# Designing a minibinder for a Bosea GIY-YIG nuclease family protein

The target was a GIY-YIG nuclease family protein from Bosea.

Target sequence: MNVFDPTAPVAPTTLHVCTVPGLPASMRIVTTPTSTLAIGAAPWRHARRLAALPAFSGACLYILTGTEARIGKTTGLAARLRDHRRAMPMSRIDQVFVIASSGFGSDTITALEAILTQAARKAGVMPVVGAPLRVPPLDPARDRHLLHWLGEMPPLLLGAGCTLFDADFASAAERMADAATPPEERPATIGSGAIRQGWDESFPNDLLRSPATAHFVLERGGLRAQASVSGPWTVLRAGSLLTGSTETSDQIGVSRKRARLRERGLLEPAGSFQRLTRDIAVPSLTNGARLASGTNAPSTVWRAL

Starting binder sequence: MKVTLDDVRKESREKTGDNFKVISESLHEIKNSKGNKYLLLIEIGKYKDEPDIERVFLTFNPIPK

Co-folded model of the target and the binder:
């Protein structure tokens, strides 16, 4: 019996992504109203902060991804992650994911570790380290809660940014992660592994930053656009004006994005301008300004409201 | 046949309730390894009785082939 099929179609579902005060912008907890599961995710440099959350103080599963993956179980997450940090080269781990539920016990996490490890190896997204684990025989009547949790995991894992179980989702999740992190906050000046792999003891104030909605306006020669930044998301607001179809564009990518928006009914003519008919996500305030103005405008053209 | 932003908004409201006030939203298209496509709606907002708490909801809605 295949008790976990991460490639199955995702049924319609709604997930809650927690960006509560005290968490860095890249840290998140994903839940859904109909489940007791919680999935936490963070860059490896924030693993200690993630492990300190009350939701993960008991029996849980963890997933480390990077150049290779490791799936494990624990009842003491903070100590376990410190052991892995000590034992593994810093360049091997990018992200940590933690899966927990108030109903988890030792037998449950042992079974889940084996089931998820087998599924991750089958998906082949990256090498999964460790000895082969025997998936226990499951009884549908006795193991009903376990089977129910397994059915709930695929959308929660994707919402947390874990694509270890589906190769095509890996490409989509990278785009979503990039959209959630402003370009100026990415570690652009060093190799991607160096910051992602270490404990960041020098990063104290970001852990205390509260997510809040910040509003911005861009006004230029009759052009008016509005944007919102809230936690990991930058949104160009409906009603924003973009330069018209006759403007000179310095960037072919902006023209292609505008064409795709028009094809989807998200831009409509508005005199010499175009009007955005719906809110859209953009990777950053800079990308929003470039899309609205059709020029290589910097993020400083936005005025905070 | 297309799934629209309004279809995904309706799915979200059915799960989150009518008292959730959306502050901002964004729409993404994603595909699984079997070629099934979904719209992903990201919403940032607040419940009226929780004015100090911003919440983020992600809604997946299948797109027919």
């Amino acid at each position: 019996m295949n008790v976990f099929d991460p490639t199955a179609p995702v049924a319609p579902t709604t997930l809650h992504v927690c960006t509560v005060p005290g968490l860095p912008a890249s840290m998140r907890i994903v839940t859904t109203p109909t489940s007791t599961l919680a999935i936490g995710a963070a860059p490896w440099r924030h693993a200690r902060r993630l492990a300190a959350l009350p939701a993960f103080s008991g029996a849980c599963l963890y997933i480390l991804t990077g150049t290779e993956a490791r799936i494990g179980k624990t009842t003491g997450l903070a100590a376990r992650l410190r052991d892995h940090r000590r034992a593994m080269p810093m360049s091997r781990i990018d992200q940590v994911f933690v899966i927990a539920s108030s109903g988890f016990g030792s037998d449950t996490i042992t079974a889940l570790e084996a089931i998820l490890t087998q599924a991750a190896r089958k998906a082949g997204v990256m090498p999964v380290v460790g000895a082969p684990l025997r998936v226990p025989p499951l009884d549908p009547a006795r193991d009903r809660h376990l089977l129910h949790w397994l059915g709930e995991m695929p959308p929660l894992l994707l919402g947390a940014g874990c694509t270890l179980f589906d190769a095509d989702f890996a490409s989509a999740a990278e785009r979503m992660a990039d959209a959630a992190t402003p370009p100026e906050e990415r570690p652009a000046t060093i190799g991607s592994g160096a910051i992602r792999q270490g404990w960041d003891e020098s990063f104290p104030n970001d852990l205390l930053r509260s997510p809040a909605t910040a509003h911005f306006v861009l006004e230029r020669g009759g052009l008016r656009a509005q944007a919102s930044v809230s936690g990991p998301w930058t949104v160009l607001r409906a009603g924003s004006l973009l330069t018209g179809s006759t403007e000179t564009s310095d960037q072919i990518g902006v023209s292609r994005k505008r064409a795709r928006l028009r094809e989807r009914g998200l831009l409509e003519p508005a005199g010499s301008f175009q009007r955005l008919t719906r809110d859209i996500a953009v990777p950053s305030l800079t990308n929003g300004a470039r899309l609205a103005s059709g020029t290589n405008a910097p993020s400083t053209v936005w005025r905070a409201l | 046949m297309k799934v629209t932003l309004d279809d995904v908004r309706k799915e979200s409201r059915e799960k989150t309730g009518d008292n959730f006030k959306v502050i901002s939203e964004s729409l993404h298209e994603i595909k699984n390894s079997k070629g099934n496509k979904y719209l992903l709606l990201i919403e940032i907002g607040k419940y009226k009785d929780e004015p100090d708490i911003e919440r983020v909801f992600l809604t997946f809605n299948p797109i027919p082939k």

Every structure and binding outcome here was computed, and none was measured.

## Y47N

Binder Y47, in the second strand, had no lasting contact with the target. Changing it to asparagine was predicted to improve binding, and this design became the current lead. N47 made no lasting contact either, but the binder settled differently, with its E11 forming a salt bridge to target R264. The effect was presumably indirect.

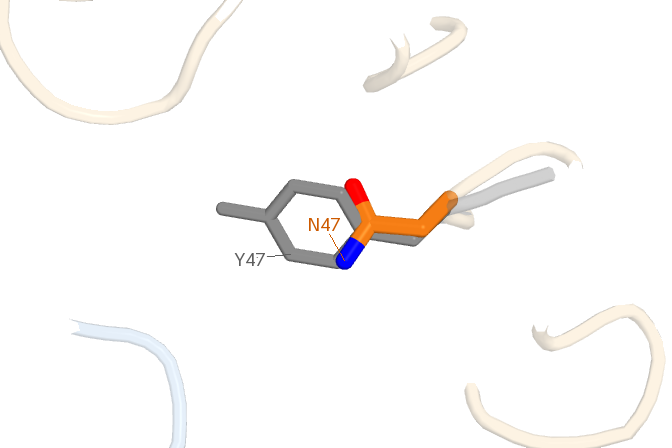
Y47N, with no target residue near enough to draw; close-ups show old side chains in gray, new ones in orange and target residues in blue. Throughout, dashed lines are the polar contacts of just the one model drawn; only those that persist from model to model count as bonds in the text.

## T59V

Binder T59, in the third strand, hydrogen-bonded to target T14. With valine there, predicted affinity was far lower, and the binder could not be placed reliably. Valine has nearly the shape of threonine but lacks its hydroxyl, so the hydrogen bond probably mattered.

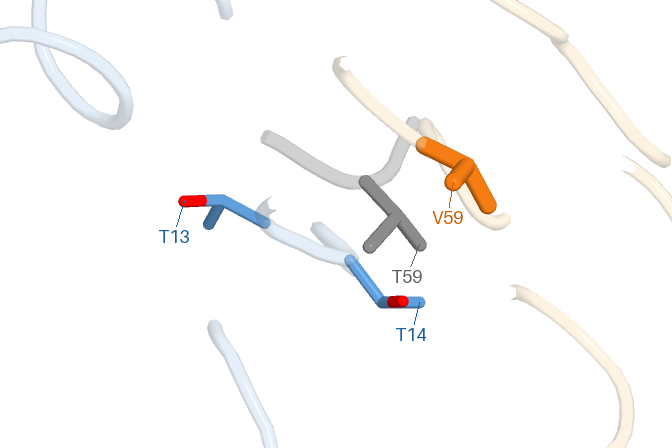
T59V beside target T13 and T14.

## K15T, H28Y and L58M

Binder K15, in the helix, touched target T14 and A281, while first-strand H28 touched target M176. Third-strand L58 paired its backbone with target L15 and rested against V17.

The calculation favored the combination, which became the current lead. Binder T15 touched target T14 and P33 and made a backbone hydrogen bond to K257, and binder Y28 added target A179. Binder M58 kept its contacts and also reached target G159 and M176. Flexible methionine may have filled this nonpolar patch better, though no change could be credited alone.

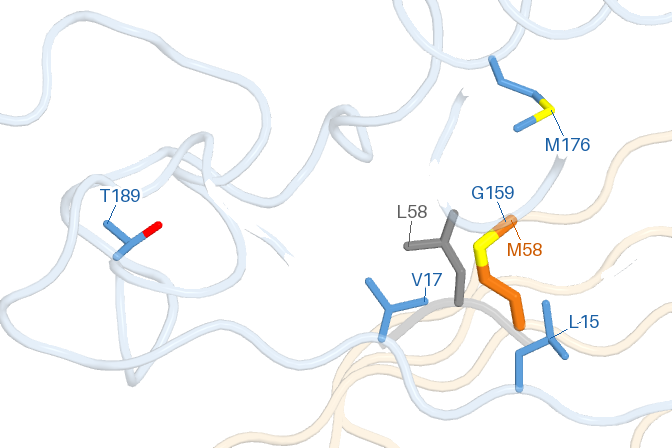
L58M among target L15, V17, G159 and M176.

## E11A, D18L and F57I

Binder E11, in the helix, touched target P12 and formed salt bridges with R256 and R260. Loop residue D18 had no regular partner, and third-strand F57 lay against target T14, H16 and P283.

Together the changes were strongly disfavored by the calculation, which found no trustworthy binding arrangement. Losing the charge pairs or the broad aromatic ring could each have contributed.

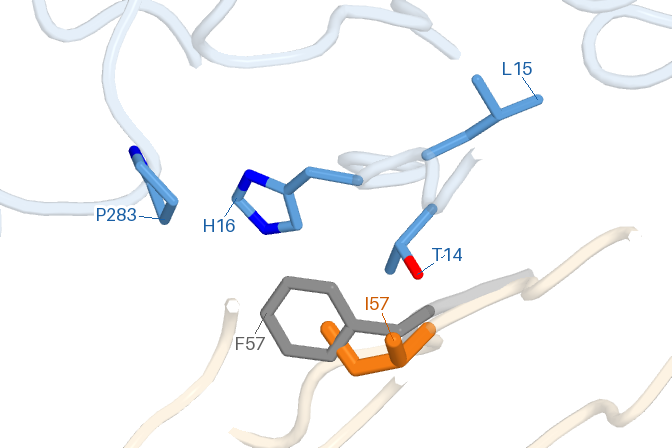
F57I overlaid on the earlier complex, near target T14, H16 and P283.

## S24N, V56M and M58N

Binder S24, in the first strand, made no consistent contact. Binder V56 and M58 paired their backbones with target V17 and L15, respectively; both side chains touched V17, and M58 also met G159 and M176.

This design was predicted to bind much more weakly, and its placement was uncertain. A longer side chain at 56 may have crowded the paired strands, or polar N58 may have suited its nonpolar surroundings poorly.

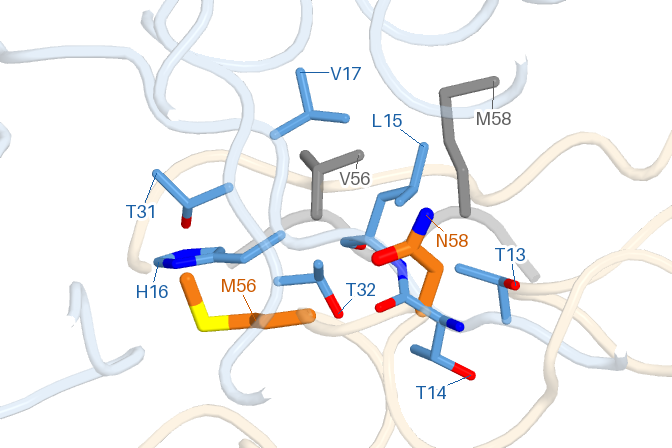
M58N and V56M overlaid on the earlier complex, beside target L15, H16 and V17.

## E11Y

Here binder E11, which touched target P12 and paired with R256 and R260, was replaced alone. Predicted affinity was lower. Y11 touched target P12 and T13 and hydrogen-bonded to the P12 backbone, but the salt bridges disappeared and the binder moved. An acid likely suited the nearby arginines better than a neutral ring did.

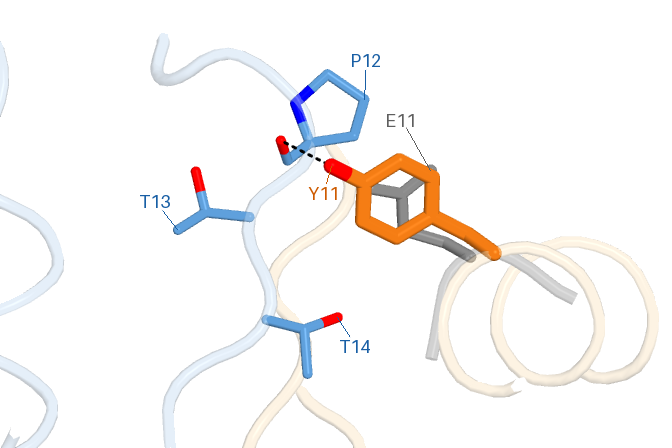
E11Y near target P12, T13 and T14, with the old binder overlaid on the new position.

## Y28F, M58L and N61W

Binder Y28 touched target M176 and A179, binder M58 reached target V17, G159 and M176, and third-strand N61 rested on target P12.

The changes were predicted to impair binding severely. Binder F28 lay against target R175 and M176, and W61 stayed on target P12. Binder L58 touched target L15 and V17 but no longer G159 or M176. That shorter reach was one possible cause, alongside the missing hydroxyl at 28 and the added bulk at 61.

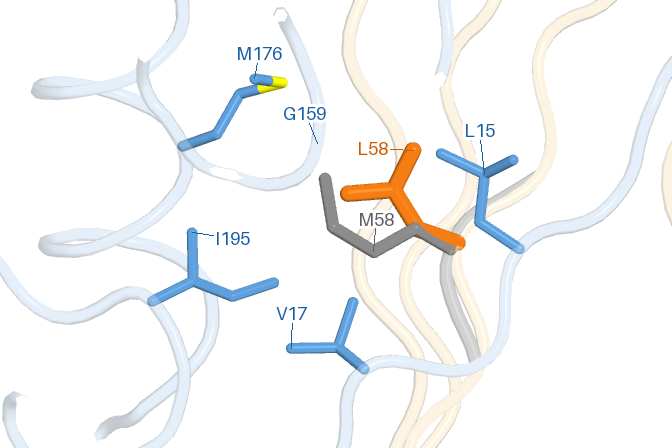
M58L among target L15, V17, G159 and M176.

## N36A, L40F and E54A

In the binder's second strand, N36 hydrogen-bonded to the backbone of target T7, and L40 touched target M176. Loop residue E54 had no stable partner.

Predicted affinity fell sharply. Binder A36 lost contact, F40 met target W233 instead, and A54 touched target L208. The binder had moved, breaking the hydrogen bond from its Y38 to the target V10 backbone. The larger ring at 40 may have forced the rearrangement, but it was not tested alone.

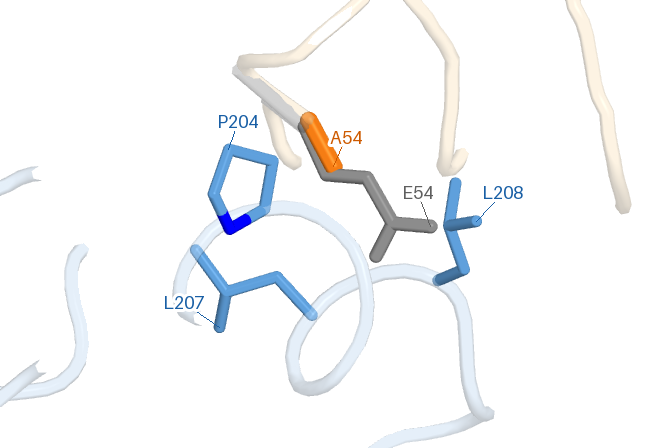
E54A near target P204, L207 and L208, with the old binder overlaid on the new position.

## K34M

Binder K34 sat in a loop against target T7. Methionine was predicted to be harmful. It still touched T7, and only small rearrangements occurred elsewhere, so the contacts did not explain the result. A charged side chain may simply have suited this loop better.

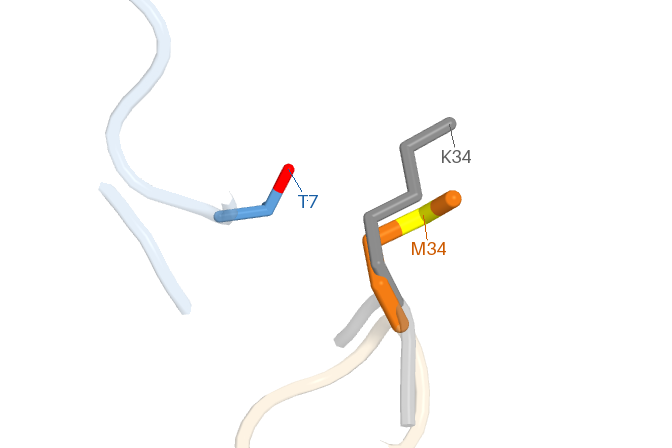
K34M beside target T7.

## N36H, V56T and N61L

Binder N36 hydrogen-bonded to the target T7 backbone, binder V56 paired with and touched target V17, and binder N61 lay on target P12.

This design was predicted to bind more tightly and became the current lead. Binder H36 rested against target P9, T56 preserved the contacts with target V17, and L61 stayed on target P12. As the binder shifted, its E11 exchanged target R256 for R264, its E14 formed a salt bridge with target K257, and its P62 met target A11. A ring and a leucine plausibly suited the target's prolines, though the individual contributions were unresolved.

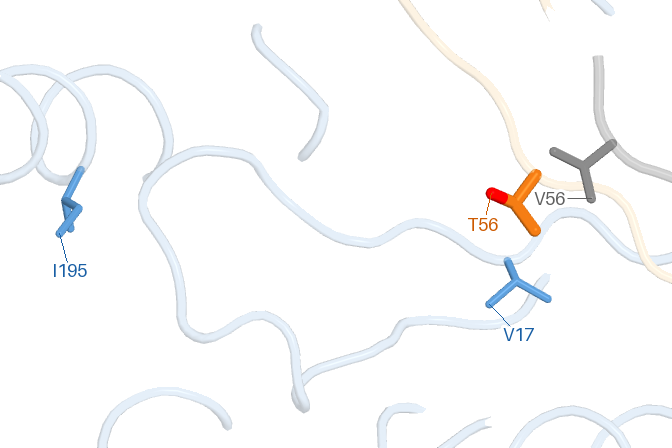
V56T beside target V17 and I195.

## E11K, S12N and D18G

In the current lead, binder E11 touched target P12 and paired with R264. Its helix neighbor S12 grazed target T14, and binder D18 now hydrogen-bonded to target N287.

The calculation heavily disfavored this design. Binder K11 and G18 held no lasting contacts, N12 still only grazed target T14, and the salt bridge from binder E14 to target K257 vanished. Reversing the charge near basic target residues probably helped displace the helix.

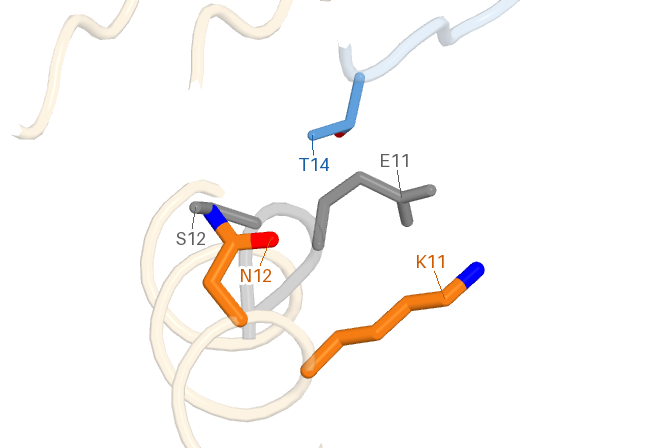
E11K and S12N near target T14, with the old binder overlaid on the new position.

## G17R, Y28F and L61I

Binder loop residue G17 brushed target P283, binder Y28 brushed target R175, and binder L61 rested on target P12.

Much weaker binding was predicted. Binder R17 only skimmed target S284, F28 lay against target R175, and I61 kept target P12. The binder shifted and lost the salt bridges from its E11 and E14. Replacing a flexible glycine may have disturbed the neighboring helix, but the cause was not isolated.

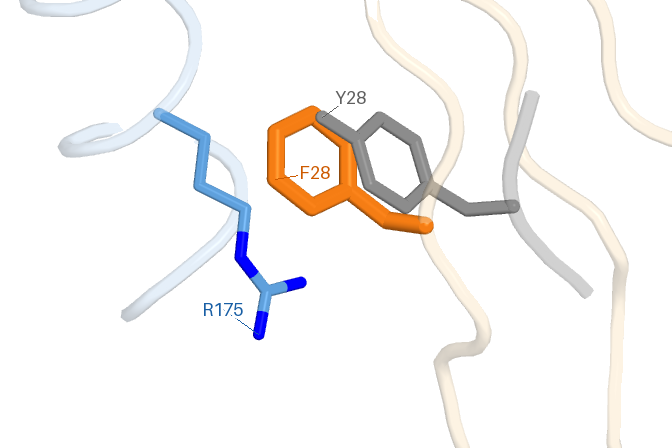
Y28F beside target R175.

## T15D, N32W and H36W

Binder T15 nestled among target T14, P33, W233 and A281. First-strand N32 hydrogen-bonded to the target T7 backbone and touched F169, while binder H36 lay on target P9.

The set was predicted to be very harmful, and no dependable complex emerged. Aspartate may have brought charge into a largely nonpolar pocket, and the tryptophans may have been too bulky.

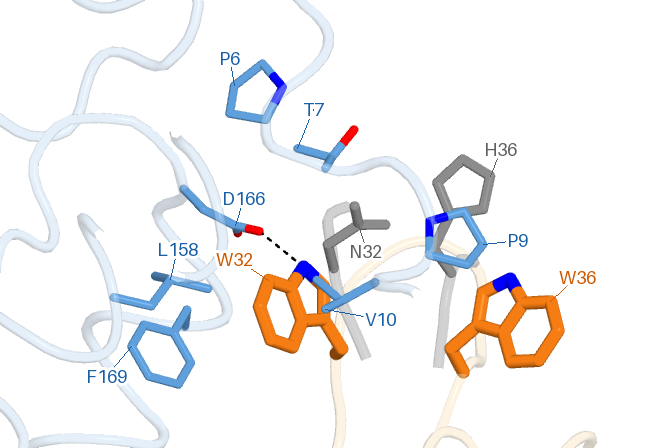
N32W and H36W near target T7, P9, V10 and F169.

## E11Y, K31L and F60I

Binder E11 touched target P12 and paired with R264, and first-strand K31 grazed target D168 and F169. Third-strand F60 paired its backbone with target T13 and touched L15 and L158.

Predicted affinity was much lower. Binder Y11 again met target P12 and T13, and L31 made only glancing contacts. Binder I60 kept the backbone pairing and touched target T13, P155 and L158, but left L15. The salt bridges from binder positions 11 and 14 were lost, so E11Y, already disfavored alone, likely contributed.

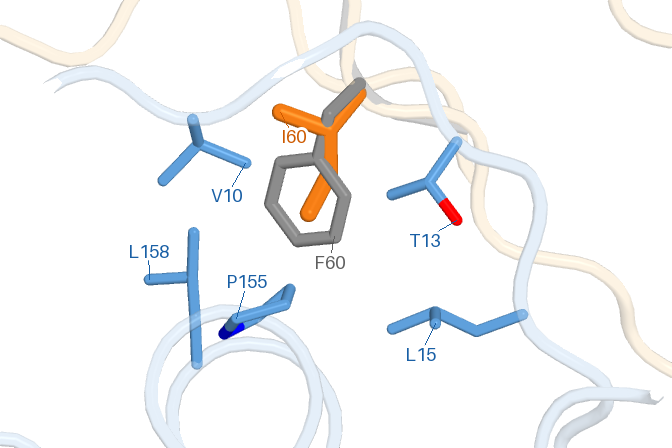
F60I near target T13, L15, P155 and L158, with the old binder overlaid on the new position.

## M58H, F60I and P62L

Along the binder's third strand, M58 touched target V17 and G159, F60 touched target L15 and L158, and P62 lay against target A11 and P12.

These changes were predicted to impair binding. The backbone pairing survived, but binder H58 traded target G159 for L15, I60 leaned on target P155 instead, and L62 only skimmed target P9 and V10. The salt bridges from binder E11 and E14 also broke. Strand pairing apparently could not make up for a poorer side-chain fit.

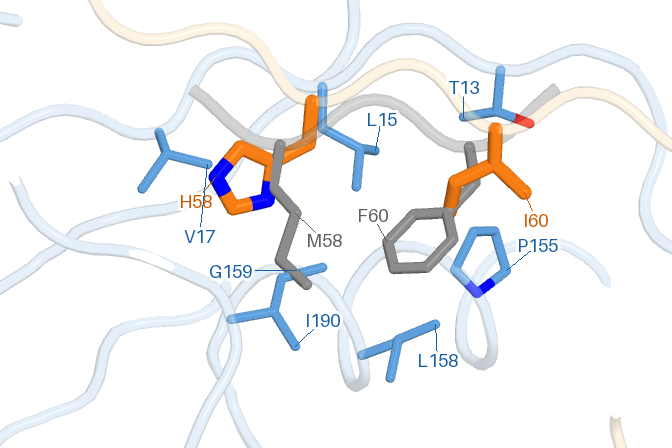
M58H and F60I near target L15, V17, P155 and L158.

## The overall best design

The best design carried Y47N, then K15T, H28Y and L58M, then N36H, V56T and N61L. It was predicted to bind far more tightly than the start, and its interface was modelled with confidence.

Final binder sequence: MKVTLDDVRKESRETTGDNFKVISESLYEIKNSKGHKYLLLIEIGKNKDEPDIERTFMTFLPIPK

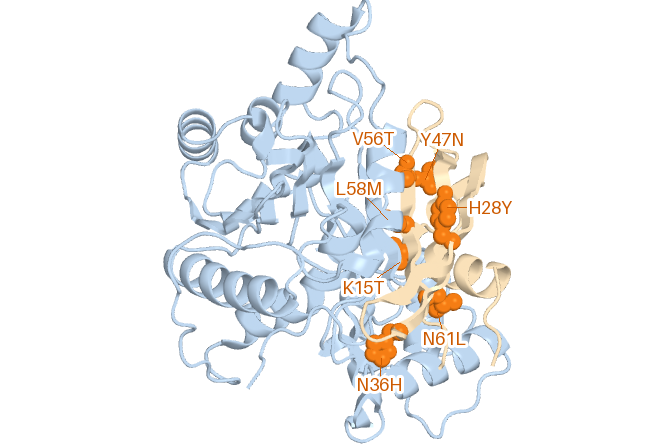
The final complex, with the target in pale blue, the binder in pale orange and the side chains that differ from the start as orange spheres.

## What the predictions favor

The predictions favored a binder strand whose positions 56, 58 and 60 paired with the backbones of target V17, L15 and T13. Its preferred side chains were compact at 56, aromatic at 57, methionine at 58 and phenylalanine at 60, with a hydroxyl at 59 for target T14. Binder L61 and P62 covered target P12.

In the binder's helix, the favored design had glutamates at 11 and 14 facing target R264 and K257, and a small neutral residue at 15. Elsewhere, binder I30 covered target F169 and A172. Binder N32, K34, H36 and Y38 lined the target loop from T7 to V10, and binder S33 hydrogen-bonded to target D166.

The clearest things to avoid, each disfavored as a single change, were removing the hydroxyl at binder position 59, the acid at 11 or the lysine at 34. Added bulk at 32, 36, 40, 56 or 61 in the form of tryptophan, phenylalanine or methionine, and polar residues at 58, also appeared in disfavored designs. Those lessons were less certain because they came from combined changes.